The target is the photosynthetic reaction center cytochrome c subunit from Bacteroidota.

Target sequence: MRNLKFLTPVLFLLVLFTSLSSMQSPTAKGEVQKDSLAADRAMHIARVKDVITGKENMPADSVFSNIKIFKGVPAGRILAIMDIGYSQSLGVSCGHCHDTNDFASEIKPEKQITREMWAFAAKTRSMLKDIKGLKSETPMVNCTTCHRGQVKPALSLN

Starting minibinder: VDDEELLFSLLNESNAEKFIKFYFPPKGSYKDKTVDDFKDDKVLQKFFKTKDGKKFVKKHLKKAA

Predicted complex (target, then binder):
């Protein structure tokens, strides 16, 4: 009959090992994915920026094909909108919304969804300003208010 | 409500450097620029007046003569 005392130390070590792995794995994976996402974003932005060199302050609809919203916006500002307004706010790569070999393509439905989400955010901010009892004089809503670095906004406090 | 208001609401000290760099060629530098060099940019002008914007200007832009 084998002694139960050898099984107890092994089981305790396995529990400690799995607990440590669980605590490290989510944090390390999240940090690695964030770094990889930032690098992918930087690569695609640098590529587009090189293509538009010398045209950064020209109207976007004169520099890029298939501009449906943001007409007249400086072409370099489009990169800021894509980087800060969409990619970082939603926690997505450029390829989530674009064919990165043809940024003008409409093959991915996410492009039209993001246009509609931009209009929704603007309308929501307008509606928020109509609430007269708020203590804030300039109540604000933007992409990060709901998305918080993820495509699907949280529906609960946690 | 226009695109400028939404972009302004997203700016902070840490991401403003990227926002400004989009005005320059890939090898261009903003470090030789003052607030007045961006006078026609309503988003940046509004941002520079905020607490975060003032910190950014002090840390990253050339002081106006």
């Amino acid at each position: 009959m084998r002694n139960l005392k050898f099984l107890t130390p092994v089981l305790f070590l396995l529990v400690l090992f799995t607990s440590l792995s669980s605590m490290q794995s989510p944090t390390a994976k999240g940090e690695v994915q964030k770094d990889s996402l930032a690098a992918d974003r930087a690569m695609h932005i640098a590529r587009v920026k090189d293509v538009i060199t010398g045209k950064e302050n020209m109207p976007a609809d004169s520099v890029f094909s298939n501009i449906k919203i943001f007409k007249g916006v400086p072409a370099g500002r489009i990169l800021a909108i894509m980087d800060i307004g969409y990619s970082q706010s939603l926690g997505v790569s450029c390829g989530h919304c674009h064919d990165t070999n043809d940024f003008a393509s409409e093959i991915k439905p996410e492009k039209q969804i993001t246009r509609e989400m931009w209009a929704f955010a603007a309308k929501t901010r307008s509606m928020l300003k109509d609430i007269k009892g708020l203590k804030s004089e300039t109540p604000m809503v933007n992409c990060t208010t709901c998305h918080r670095g993820q495509v699907k906004p949280a529906l609960s406090l946690n | 409500v226009d695109d400028e208001e939404l972009l302004f609401s997203l700016l902070n000290e840490s991401n403003a450097e990227k926002f400004i760099k989009f005005y320059f060629p890939p090898k261009g530098s903003y470090k030789d620029k003052t607030v007045d060099d961006f006078k026609d940019d309503k988003v940046l002008q509004k941002f520079f007046k905020t607490k975060d914007g003032k910190k950014f200007v002090k840390k990253h832009l050339k002081k106006a003569a």

All structures and binding effects described here were predicted by computation, not measured.

The first step made the swap H60N in the starting design, the initial reference, and computed binding went down. Neither histidine nor asparagine held a steady target contact from this spot in the binder's fourth helix. Elsewhere, binder Phe22 let go of target Gly76, Leu79 and Ala80, while binder Tyr23 picked up target Ile45, Leu79 and Ala80. The contacts did not reveal why so remote a swap mattered.

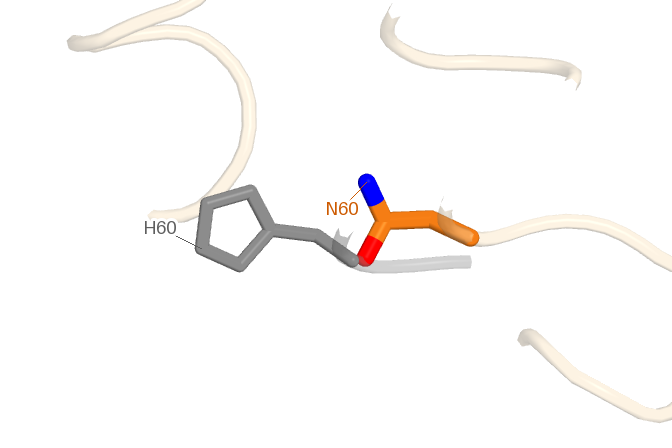
H60N, with no target residue near enough to draw; close-ups show the old side chain in gray, the new one in orange and target residues in blue. The close-ups each come from a single predicted structure, whose polar contacts are dashed; the discussion ignores those that don't recur across predictions.

With S9F, in the binder's first helix, computed binding fell sharply. Serine had rested against target Met140 and Asn142, hydrogen bonding to the latter. The variant could not be placed reliably on the target, perhaps because a bulky ring did not fit a site suited to a small polar group.

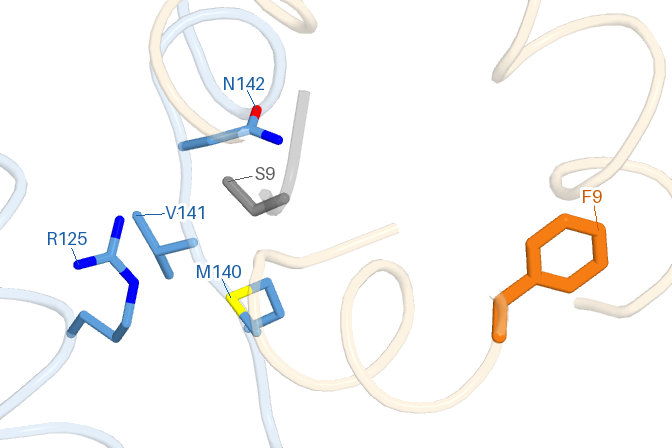
S9F overlaid on the reference pose, with target Arg125, Met140, Val141 and Asn142.

Next came Y23F in the second helix, which lowered computed binding. Tyrosine had made a hydrogen bond to target Arg77, whereas phenylalanine only lay against Gly76 and Arg77. The two side chains differ by one hydroxyl, so that polar group was probably worth more than the new packing.

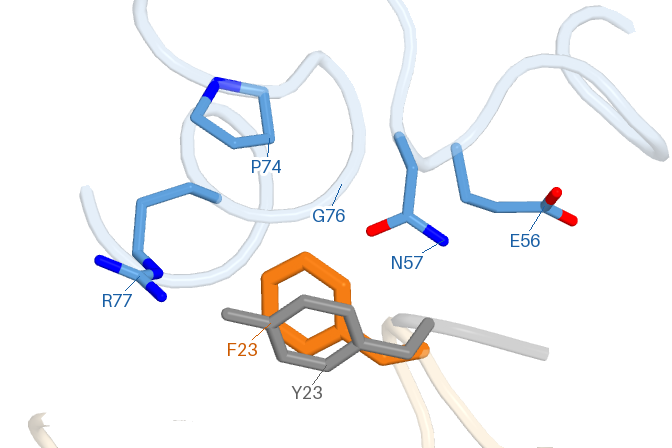
Y23F among target Glu56, Asn57, Pro74, Gly76 and Arg77.

The swap L11N sent computed binding steeply down. Leucine, in the loop after the binder's first helix, had only grazed target Ile84, yet the asparagine variant had no dependable bound position. Such a faint contact hardly explained the loss, though a nonpolar side chain here may have supported the binder's own fold.

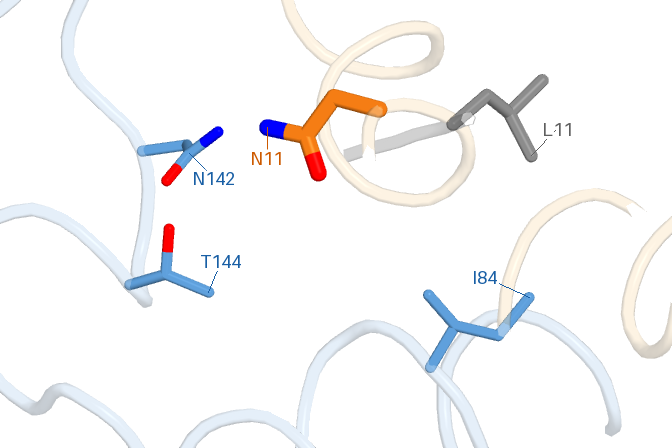
L11N overlaid on the reference pose, with target Ile84, Asn142 and Thr144.

After P25Y, in the loop following the second helix, computed binding went down. Proline had brushed target Lys49, Thr53 and Glu56, while tyrosine found no lasting partner. Other contacts were reshuffled, and binder Asp3 lost its hydrogen bond to target Trp118. Proline restricts the backbone, so removing it may have changed the loop's shape.

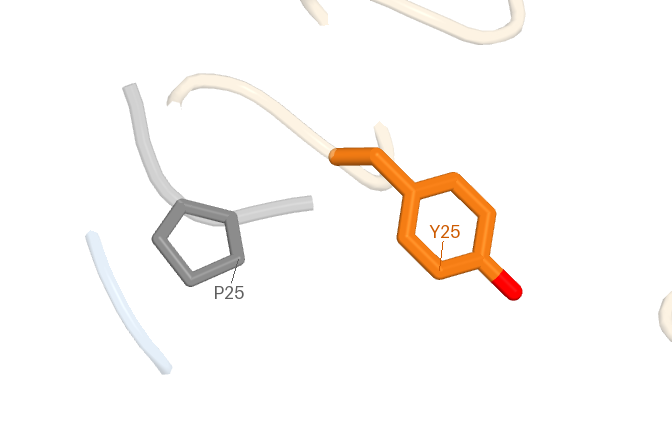
P25Y with the old binder overlaid on the new pose and no target residue within drawing range.

F22E reduced computed binding. From the second helix, phenylalanine had covered target Ile45, Gly76, Leu79, Ala80 and Asp83. Glutamate exchanged all of that for a salt bridge to target Lys49. Although binder Tyr23 moved onto part of the vacated surface, a charge appeared to be a poor substitute for a ring on this mostly nonpolar patch.

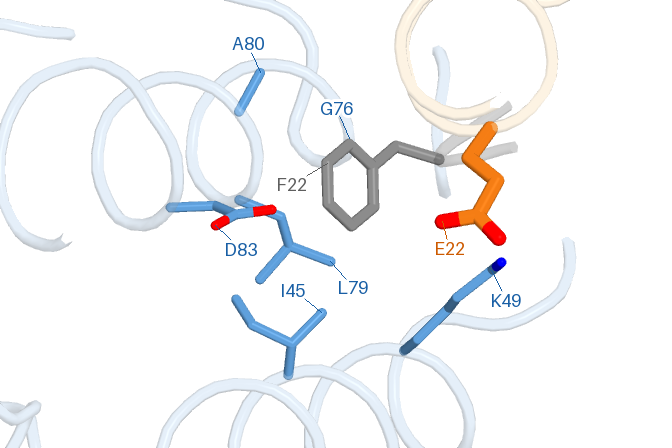
F22E with target Ile45, Lys49, Gly76, Leu79, Ala80 and Asp83.

The next step, L11I, raised computed binding, and this variant replaced the starting design as the reference. Isoleucine had no steady target contact, not even leucine's light touch on Ile84. Meanwhile, binder Val43 reached target Arg77 and binder Phe19 left target Ile84. The benefit was presumably indirect: unlike asparagine, isoleucine kept the position hydrophobic, and its different branching may have adjusted the binder's internal packing.

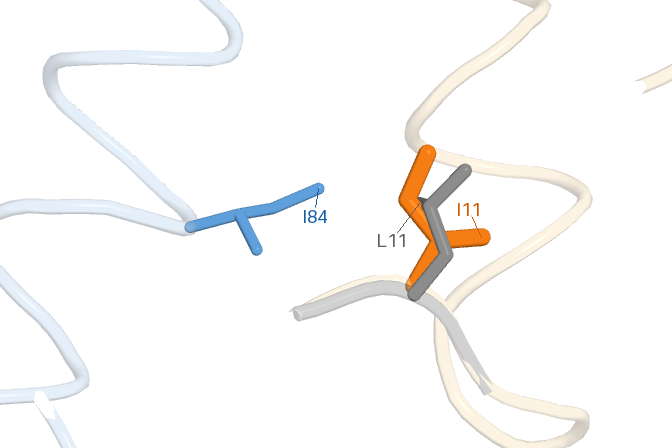
L11I near target Ile84.

On that background, D3M brought computed binding far down. Aspartate, early in the first helix, had both touched target Trp118 and hydrogen bonded to it. Methionine lay against target Phe70 and Trp118 without that bond, and binder Tyr23 lost its contacts with target Asn57 and Pro74. Extra nonpolar contact apparently could not make up for these losses.

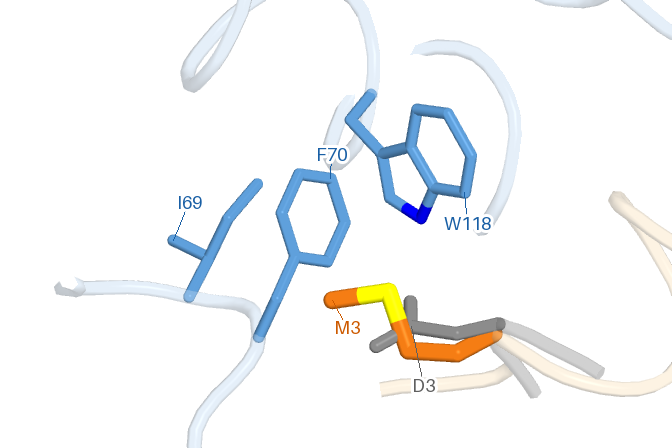
D3M beside target Ile69, Phe70 and Trp118.

Computed binding dropped heavily with P25E. In the reference, proline sat against target Glu56. Glutamate instead touched target Thr53 and Gly54 and made a backbone hydrogen bond with Glu56, so the contacts alone did not account for the drop. A looser loop and a negative charge close to Glu56 were both plausible costs.

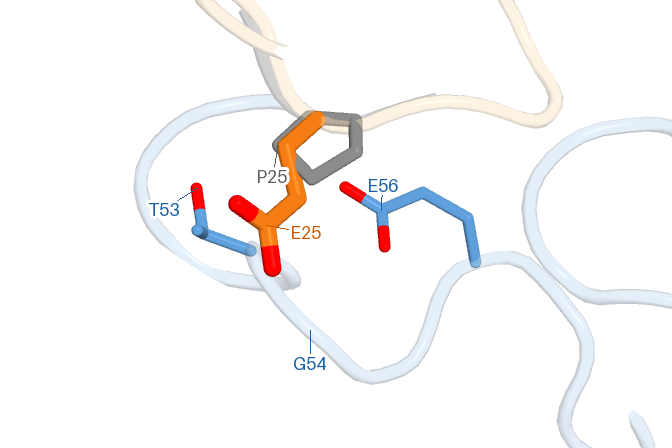
P25E with target Thr53, Gly54 and Glu56.

One position along the loop, P26H caused a large fall in computed binding. This proline had leaned on target Lys49 and Thr53, whereas histidine held on to nothing on the target. Binder Tyr23 also parted from target Pro74. The compact proline ring probably supplied both a contact surface and a useful bend in the chain.

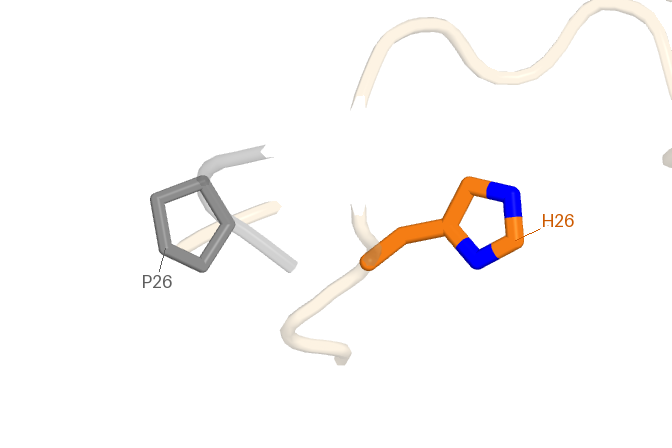
P26H with the old binder overlaid on the new pose and no target residue close enough to show.

With L6F in the first helix, computed binding went up, and the swap joined L11I in the reference. Leucine had contacted target Trp118, Ala121 and Asn142. Phenylalanine kept Trp118 and Asn142, gave up Ala121 and reached Ile81, Gly85 and Cys143, suggesting that the larger ring filled this largely hydrophobic site more completely.

The binder also shifted on the target. Its Leu10 moved from target Asn142 to Ile84 and Gly85, its Asp3 met target Val73, and its Glu5 stopped leaning on target Arg125.

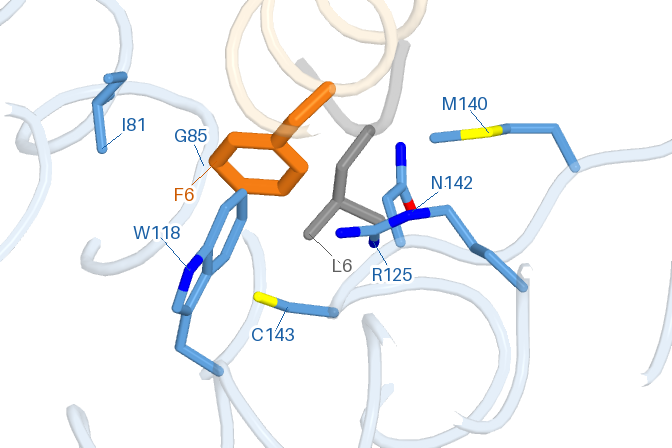
L6F surrounded by target Ile81, Gly85, Trp118, Arg125, Met140, Asn142 and Cys143.

F19I, in the second helix, took computed binding down. Phenylalanine had spanned target Ala80 and Ile84, but the smaller isoleucine reached only Ile84. Binder Pro25 also lost a backbone hydrogen bond with target Asn57. New salt bridges from binder Asp3 and Glu4 to target Arg77 were seemingly not enough to compensate.

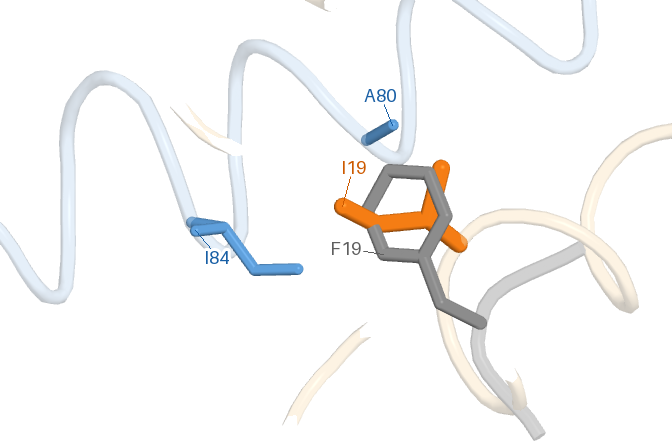
F19I next to target Ala80 and Ile84.

When P25L was tried, computed binding plunged. Proline had been touching target Glu56 and sharing a backbone hydrogen bond with Asn57, while leucine made a backbone bond with target Lys49 instead. Binder Phe22 lost its packing against that lysine. Aromatic, acidic and aliphatic replacements had now all fared worse, which pointed to proline's hold on the backbone as the useful property.

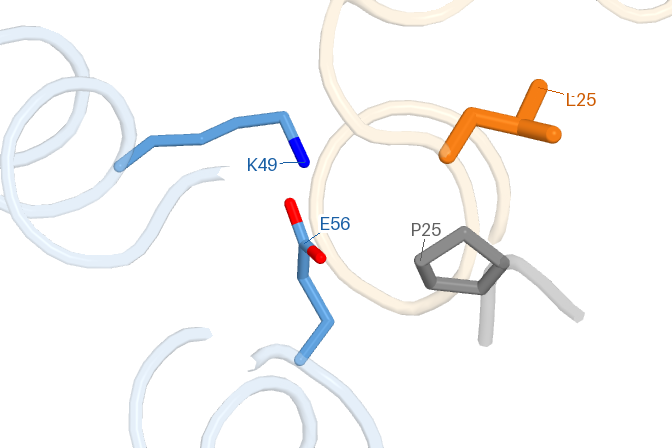
P25L with target Lys49 and Glu56.

Shortening a first-helix side chain with L7V lowered computed binding. Valine touched target Arg77 and Ile81 just as leucine had, but the binder shifted. Its Phe6 lost target Ile81, its Phe19 lost Ile84 and its Asp3 lost Val73, although other contacts formed. Leucine's extra reach may have held the helix where its neighbours fitted best.

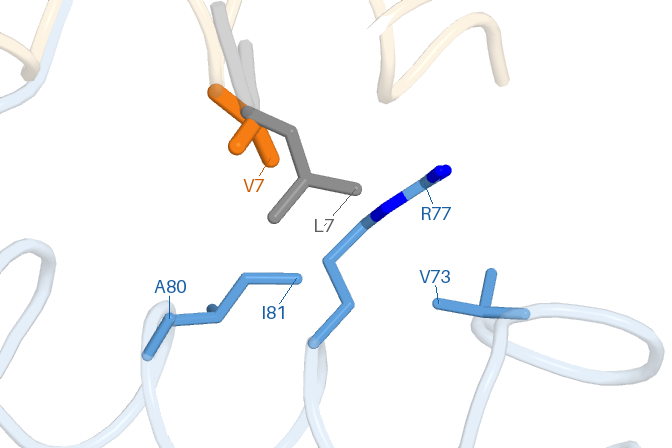
L7V among target Val73, Arg77, Ala80 and Ile81.

The step D2F led to a decline in computed binding. Aspartate, at the start of the first helix, had touched target Ala122 and formed a salt bridge with Arg125. Phenylalanine settled on a different patch, made of target Phe70, Val73, Ile81 and Trp118, while binder Asp3 left Val73 and took over the bridge to Arg125. The ring found hydrophobic partners, but rearranging this end of the helix may have cost more than they returned.

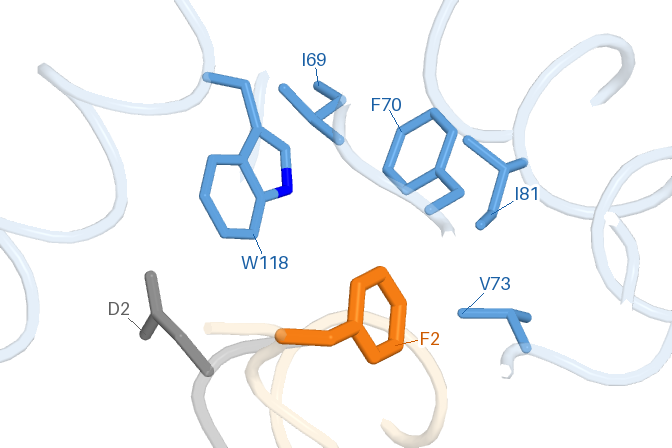
D2F with the old binder overlaid on the new pose, beside target Ile69, Phe70, Val73, Ile81 and Trp118.

Adding a hydroxyl through F22Y drove computed binding sharply down. In the reference, phenylalanine lay against target Ile45 and Lys49, with a backbone hydrogen bond to the lysine. Tyrosine lost that bond, spread onto target Leu79, Ala80 and Asp83, and hydrogen bonded to Asp83. Binder Tyr23 in turn lost its packing on Leu79 and Ala80 and its own bond to Asp83, so the two tyrosines appeared to compete for one site.

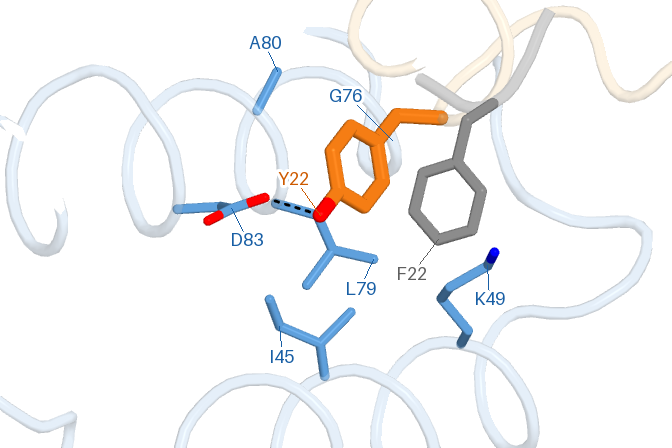
F22Y with target Ile45, Lys49, Gly76, Leu79, Ala80 and Asp83.

The best design overall carried L6F/L11I. Its computed binding was far above that of the starting design, and its interface was predicted with confidence.

Final minibinder: VDDEEFLFSLINESNAEKFIKFYFPPKGSYKDKTVDDFKDDKVLQKFFKTKDGKKFVKKHLKKAA

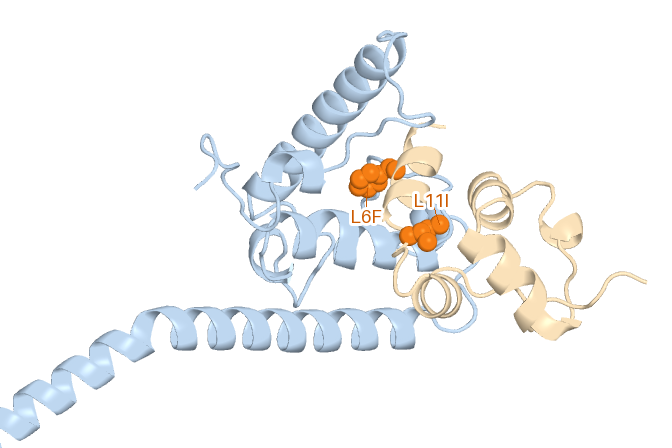
The whole final complex, with the target in pale blue, the binder in pale orange and the side chains changed by L6F/L11I as orange spheres.

For this target, the predictions favored a hydrophobic face built from the binder's first two helices. On the first, that meant an aromatic Phe6 against target Ile81 and Trp118, and the full reach of Leu7 against target Arg77 and Ile81. On the second, it meant Phe19 across target Ala80 and Ile84, Phe22 by target Ile45 and Lys49, and a tyrosine at position 23, which ended up hydrogen bonded to target Asp83.

Around that face, they favored small polar or acidic binder residues: Asp2 for target Arg125, Asp3 beside target Trp118, and Ser9 for target Asn142. Salt bridges from binder Glu5 to target Lys129 and from binder Asp41 to target Arg77 were present but never tested by a swap. In the binder's loops, the preferred choices were isoleucine at position 11 and prolines at 25 and 26.

The predictions argued against large nonpolar groups at binder positions 2, 3 and 9, smaller side chains at 7 and 19, asparagine at 11, a charge or hydroxyl at 22, and replacing either proline. They also favored judging a swap by the whole interface, since a side chain could gain contacts while its neighbours lost theirs.